# Swapping side chains on a minibinder against SixA

A phenylalanine on a loop was the landmark of this site on the phosphohistidine phosphatase SixA, offering an aromatic surface on a face rich in charged residues. None of the binders here was made or assayed, so all structures and effects on binding are computed predictions.

Target sequence: MRLYLMQHGKAKPKEVDPERNLSEEGVKEVERVAAFLEKAGIRVERIYHSGKRRAEQTAEIVAKHLGVEAKMAEGLDPLADIGIWAERLEKLDEDVMLVGHLPHLSRLANYLLSGNPDLDAVAFTFGGVVCLEREERKWRLLWAVRPEIVV

Starting binder: SKEKVLKAFKKFVKEVRNPYLKMELENVAYNVGKYIKKNPGLTEEEVMKILEGEVKYVAEELGQDPAKALKALKKFFKKLQ

This is the structural model for those sequences.
Amino acid sequence: MRLYLMQHGKAKPKEVDPERNLSEEGVKEVERVAAFLEKAGIRVERIYHSGKRRAEQTAEIVAKHLGVEAKMAEGLDPLADIGIWAERLEKLDEDVMLVGHLPHLSRLANYLLSGNPDLDAVAFTFGGVVCLEREERKWRLLWAVRPEIVV
Amino acid sequence: SKEKVLKAFKKFVKEVRNPYLKMELENVAYNVGKYIKKNPGLTEEEVMKILEGEVKYVAEELGQDPAKALKALKKFFKKLQ
């Protein structure tokens, strides 16, 4: 199975927008990445997000491009227990995308790859996507993309 | 000036050691810069309040002490006066 870990796009400051909707730049960057994923033929069965507006908006943009539904799920907040999704992912055989936050996404990725959530080997950025693959209970990093390398 | 306050904030962010806090605050600096351009009536004091509120909020969201983070920012701003 393939797992797509996406950090939400750049968001507005809370003092300017209490819901922290995506900024104009954040929307453009997420749209660019979503279009790239669509052109590359990336398919997922589901997209999950944290429920925070910036993650929801990011997931909705990608969902529109990939022709799937985005849904809120527990365990994707910035400081969420990585065990929640680590355990869920052991039981999943379908390809999924998680749209979330740091440090949670980084800790989850490092844990799946190495058993050490604090390894700090996988760099995320706003609107970036990291693709992991599980084969025979072993996780590998396949690729990572960032808005600045996607035209 | 409000532009000088934002420039000082960007220098403060460069000194932030926590990489997640730093990345969030870099985003704050960019968006406040755009907000200033769209709102020419903003005062220097209003810009400082926005930046202080953002430092507190992001620190709390990342499990850091918001009062300590705010104190560090205010100390940095005093150094520029």

The 81-residue binder met SixA with its second and third helices. Helix 2 ran from target L102 and F126 to target E24 and E25, while helix 3 faced the target's P13 to E15 loop, R20 and R54. Swaps always refer to the binder, and "the template" means the best design at that point. Both chains have an E24, so watch which one is meant.

## Trial 1: Y30R+N31M

On helix 2, binder Y30 lay against target E25 and hydrogen-bonded to it, while N31 bonded to the backbone of target A11. The double swap was level with the template by the score and was not kept.

M31 settled against target A11, K12, P13 and S23, and binder K34 gained a salt bridge to target E25. R30, however, sat near the equally positive target K10. The new contacts may have offset that repulsion and the lost hydrogen bonds.

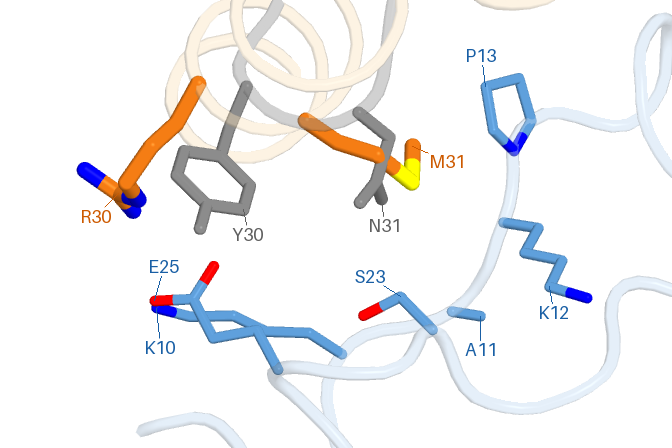
Y30R+N31M near target K10, A11, P13 and E25, with old side chains in gray, new ones in orange and target residues in blue. Here and below, any dashes link polar atoms that lie close in one sampled model; the discussion ignores those that don't recur across predictions.

## Trial 2: E24A+E54S

Binder E24, on helix 2, paired with target R20 and leaned on target F126. E54, on helix 3, touched target P13 and K14 and bonded to the backbone of target K14 and E15. This variant was inferior by the score.

No reliable binding pose emerged. Shortening both glutamates probably removed support from both helices, though this trial could not separate their effects.

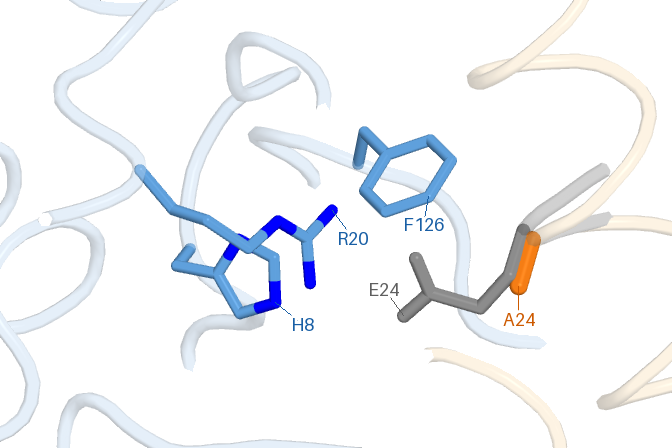
E24A overlaid on the template's pose, beside target H8, R20 and F126.

## Trial 3: N31Q+Y57D

Binder N31 reached the backbone of target A11, and Y57, on helix 3, rested on target K14 and R20. By the score the pair was far superior, and it became the template.

Q31 stayed against target P13 and traded the backbone bond for hydrogen bonds to target S23 and E25, plausibly because glutamine reaches one carbon farther. Binder K34 gained a salt bridge to target E25, while E54 stopped packing against target K14. D57 lay near target E15, an apparently unfavorable meeting of negative charges. The helix 2 network is the easier explanation, but neither swap was tried alone.

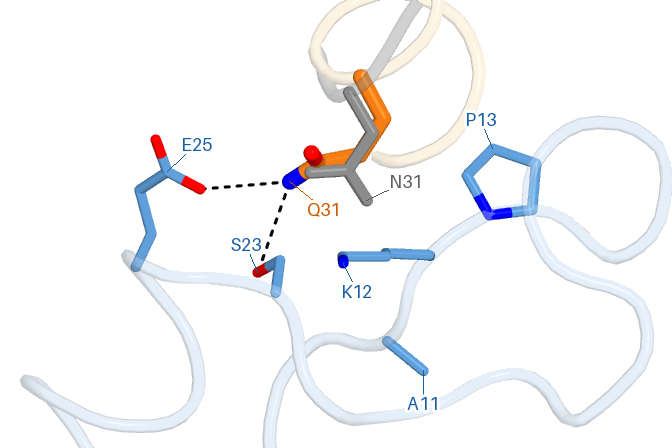
N31Q among target A11, P13, S23 and E25.

## Trial 4: K34P+D57T

Binder K34, on helix 2, formed salt bridges with target E24 and E25, and D57 sat near target E15. The result was inferior to the template by the score.

P34 made no lasting contact, T57 only grazed target K14, and binder E61 lost its packing against target P78. Any relief of repulsion was probably outweighed by losing the bridges and inserting proline, which lacks the backbone NH that helical hydrogen bonding uses.

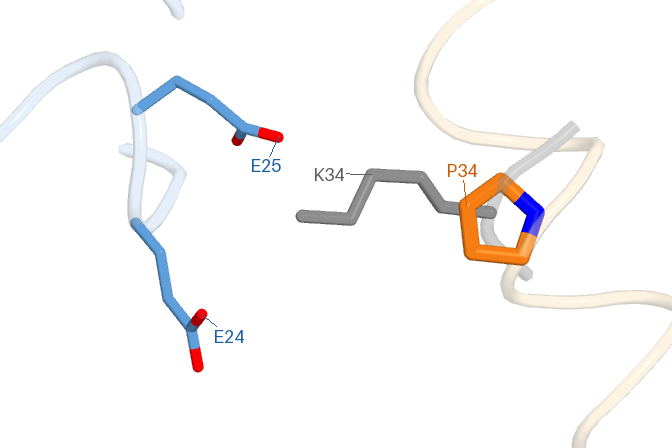
K34P opposite target E24 and E25.

## Trial 5: E24V

Binder E24 still bridged to target R20 and lay against target F126. Valine alone made the design far inferior by the score.

The binder could no longer be placed with confidence. Valine cannot pair with arginine, and its short, beta-branched side chain is a poor fit for helices, so both reach and shape may have suffered.

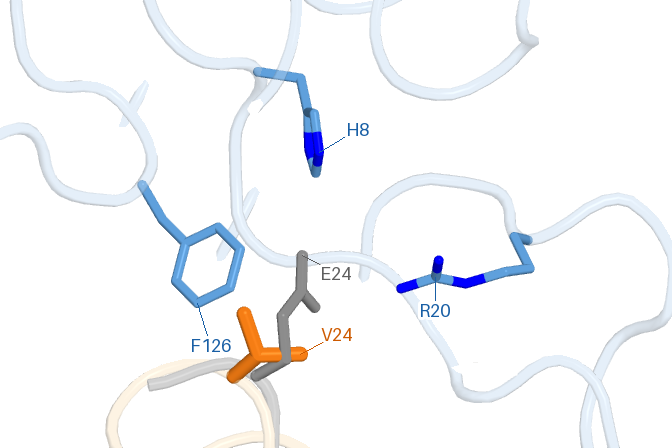
E24V superimposed on the template's pose, with target H8, R20 and F126.

## Trial 6: E24P+E60M

Here the glutamate facing target R20 and F126 changed along with E60, a helix 3 residue that just brushed target L79. By the score, this combination was far inferior.

Its pose was uncertain. Proline probably disturbed helix 2 as well as removing the glutamate's contacts, and the share owed to M60 is unknown.

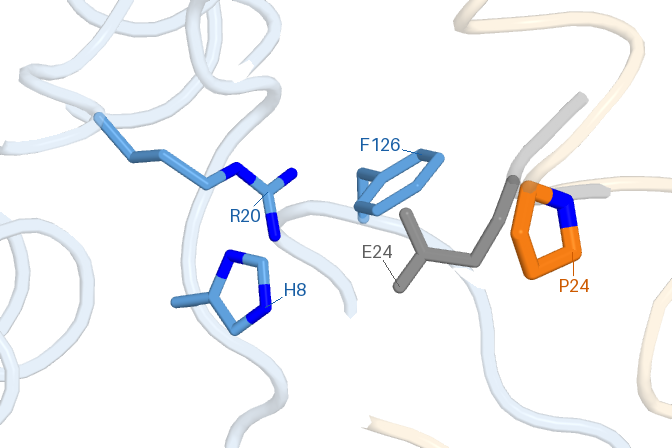
E24P laid onto the template's pose, near target H8, R20 and F126.

## Trial 7: N27R+Y35F

On helix 2, binder N27 touched target K10 and F126 and bonded to the backbone of target A11, while Y35 covered target V16. The variant proved far inferior by the score.

No dependable pose was found. Phenylalanine preserves the tyrosine's ring, so the likelier cause was a long, positive arginine replacing a compact amide next to target K10.

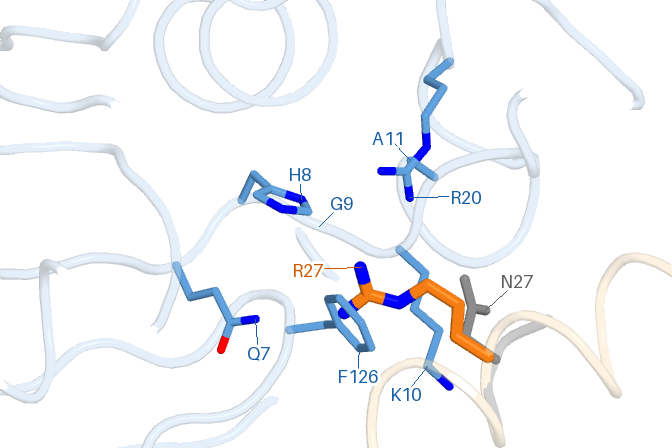
N27R overlaid on the template's pose, with target K10, A11, R20 and F126.

## Trial 8: K37A+F76E

Neither binder K37, on helix 2, nor F76, on helix 4, had a persistent contact with SixA. The pair was superior by the score and was carried forward.

The new residues also stayed off the target, and binder Q31 lost its hydrogen bond to target S23. The contacts do not explain this gain.

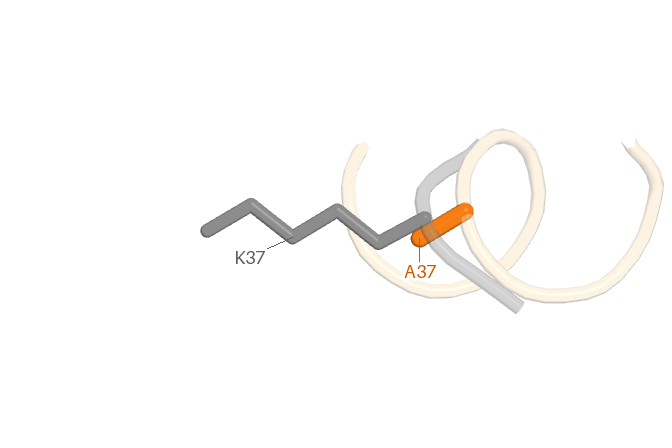
K37A, with no target residue near enough to draw.

## Trial 9: E54S

Binder E54 lay against target P13 and E15 and bonded to the backbone of target K14 and E15, with its charge close to that of E15. Serine was superior by the score and entered the template.

S54 only skimmed target P13 and E15. Binder Q31 regained its bond to target S23, while Y30 and Q31 lost theirs to target E25. Removing an acid from beside another acid may have been worth more than the lost bonds. The result also points to E24A as the problem in trial 2, although the template differed then.

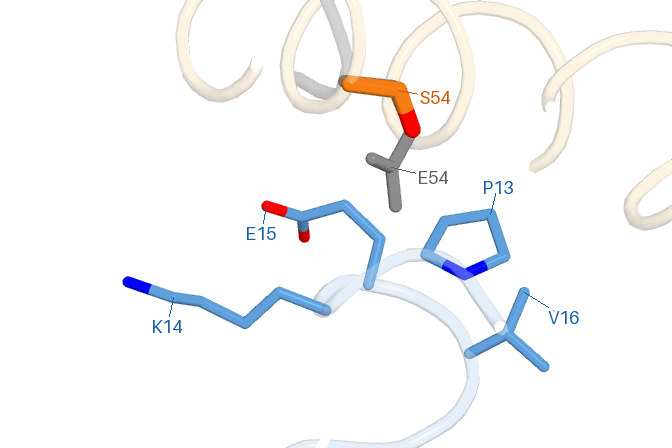
E54S beside target P13, K14, E15 and V16.

## Trial 10: E24K+Y35F

In this template, binder E24 touched target F126 but no longer bridged to target R20, and Y35 still rested on target V16. The swaps left the design inferior by the score.

K24 made only glancing contact with target Q7, H8 and F126. F35 kept the contact with target V16, and binder Y30 and Q31 recovered their bonds to target E25. Looser packing at position 24, or a positive charge near target R20, probably accounted for the decline.

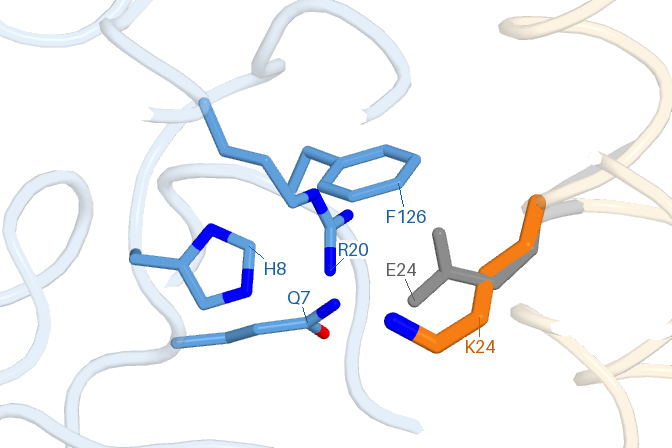
E24K near target Q7, H8, R20 and F126.

## Trial 11: Y20Q+S54Y

Binder Y20, on helix 2, lay on target L102 and bonded to the backbone of target V122 and F124. S54 lightly touched target P13 and E15. The score marked this variant as far inferior.

The binder adopted a different pose, with Q20 bonded to target T125 and Y54 against target P13. Losing an aromatic anchor, adding bulk beside the loop, or both could have displaced it.

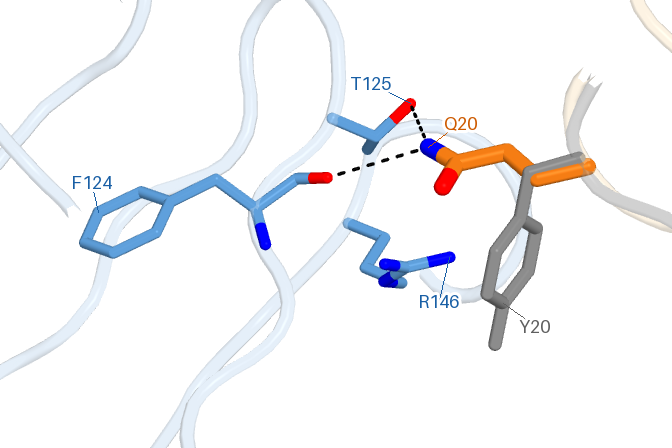
Y20Q near target F124, T125 and R146, with the old binder laid onto the new pose.

## Trial 12: E24M+E61Y

Binder E24 contacted target F126, and E61, on helix 3, formed salt bridges with target R20 and R54. Replacing both was far inferior by the score.

The prediction gave no trustworthy pose. Taking two acids away from an arginine-bearing patch may have cost too much polar complementarity.

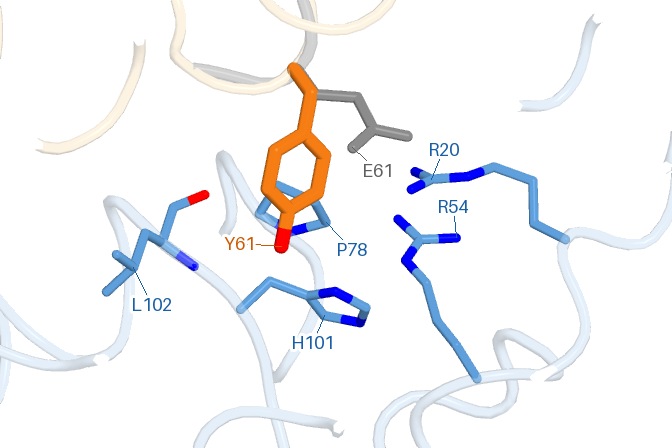
E61Y superimposed on the template's pose, with target R20, R54, P78 and L102.

## Trial 13: E24V+N27W

Binder E24 and N27 both met target F126, and N27 also reached target K10 and the A11 backbone. This design came out far inferior by the score.

Its placement was unresolved. Valine had already been damaging alone, so tryptophan's role is unclear, though its bulk could have crowded the loop.

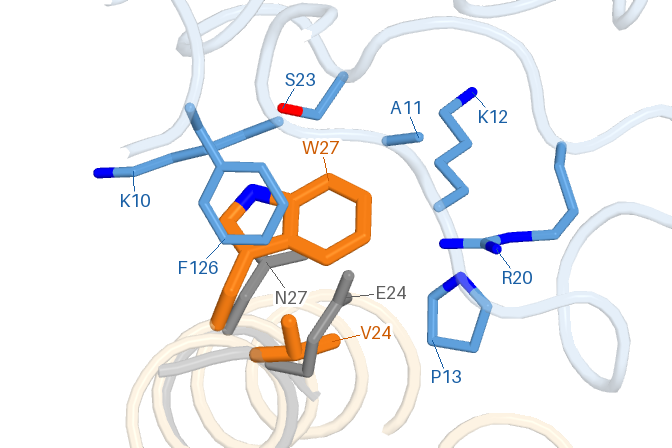
E24V+N27W overlaid on the template's pose, near target K10, A11, R20 and F126.

## Trial 14: E61L

Binder E61 paired with target R20 and R54. Leucine was about equal by the score, and the template stayed unchanged.

L61 gave up both salt bridges and nestled against target P78. Nonpolar packing may have compensated, which suggests that losing these bridges was not enough to explain trial 12.

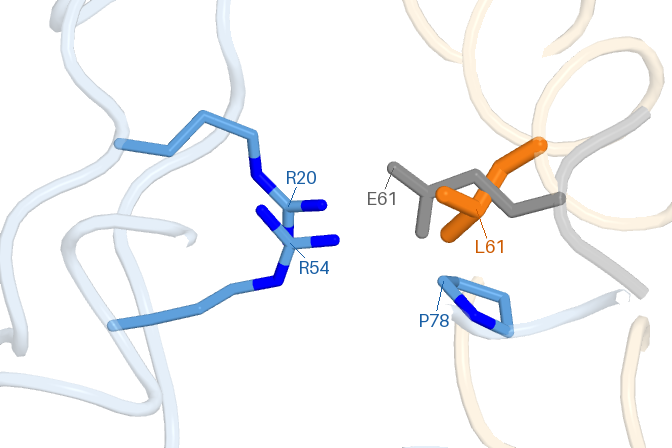
E61L among target R20, R54 and P78.

## Trial 15: E24Q+Y35H

Binder E24 lay against target F126, and Y35 against target V16. By the score the variant roughly tied with the template, and it was not adopted.

Q24 and H35 preserved both contacts, and binder D57 gained a salt bridge to target K14. Glutamine has nearly glutamate's shape, so length and a polar tip may have mattered more at position 24 than negative charge.

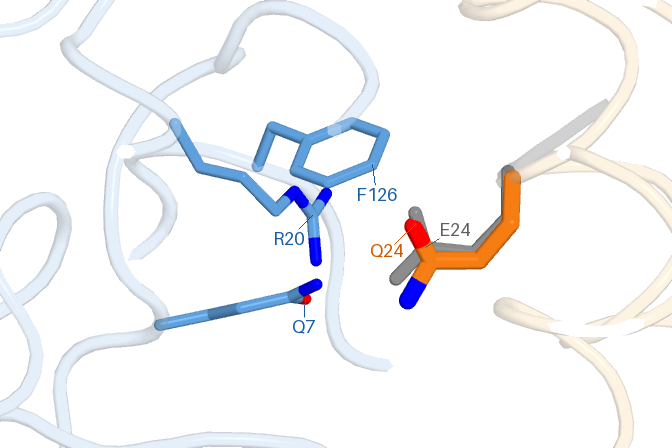
E24Q beside target Q7, R20 and F126.

## Trial 16: Q31R+Y35T

Binder Q31 touched target P13 and hydrogen-bonded to target S23, while Y35 covered target V16. Together, the swaps were far inferior by the score.

No convincing pose remained. Arginine may have been too long or too positive where asparagine, methionine and glutamine had fitted, and threonine may have been too short to reach target V16.

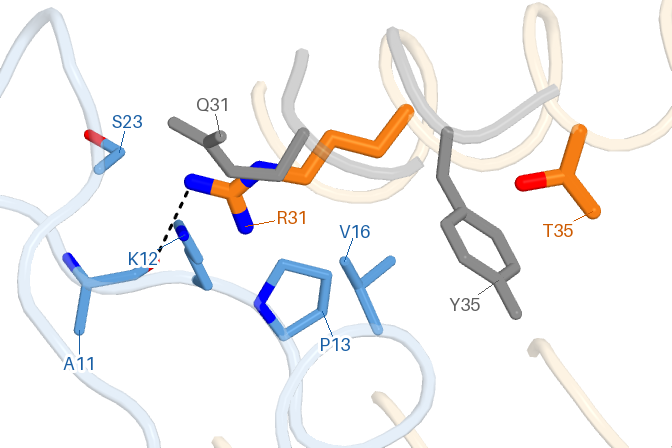
Q31R+Y35T laid onto the template's pose, with target P13, V16 and S23.

## The resulting design

The best design was the template from trial 9, carrying N31Q+K37A+E54S+Y57D+F76E. It was far superior to the start by the score, and its interface was predicted with confidence.

Final binder: SKEKVLKAFKKFVKEVRNPYLKMELENVAYQVGKYIAKNPGLTEEEVMKILEGSVKDVAEELGQDPAKALKALKKEFKKLQ

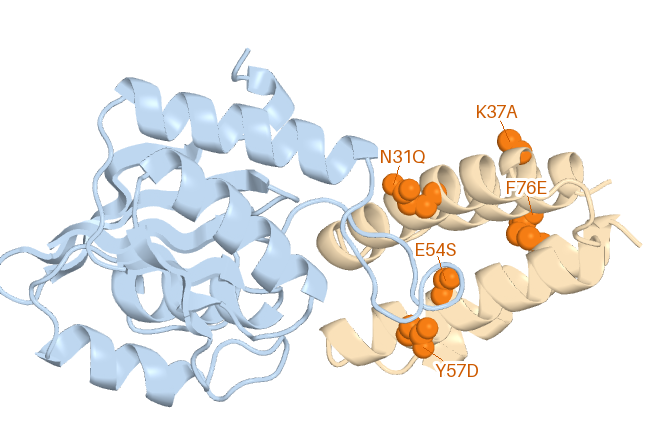
The final complex, with SixA in pale blue, the binder in pale orange and side chains that differ from the start as orange spheres.

## What SixA wanted from a binder

The predictions favored an interface carried mainly by helix 2. Binder Y20 met target L102 and nearby backbone, while M23, E24 and N27 gathered around target F126. Position 24 had the clearest preference, for glutamate or the similarly shaped glutamine. The better designs also had a compact amide at 27, glutamine at 31 against target P13, lysine at 34 facing target E24, and a ring at 35 over target V16. Most of those preferences were inferred from paired swaps.

Helix 3 appeared more permissive. Serine was favored over glutamate at 54, beside target E15, and position 61 accepted either an acid for the target's arginines or leucine for target P78.

The predictions argued against valine at binder position 24 and, less directly, against alanine, methionine or lysine there. Designs with proline in helix 2, a large residue at 27, arginine at 31 together with a lost ring at 35, or glutamine at 20 together with tyrosine at 54 were also disfavored.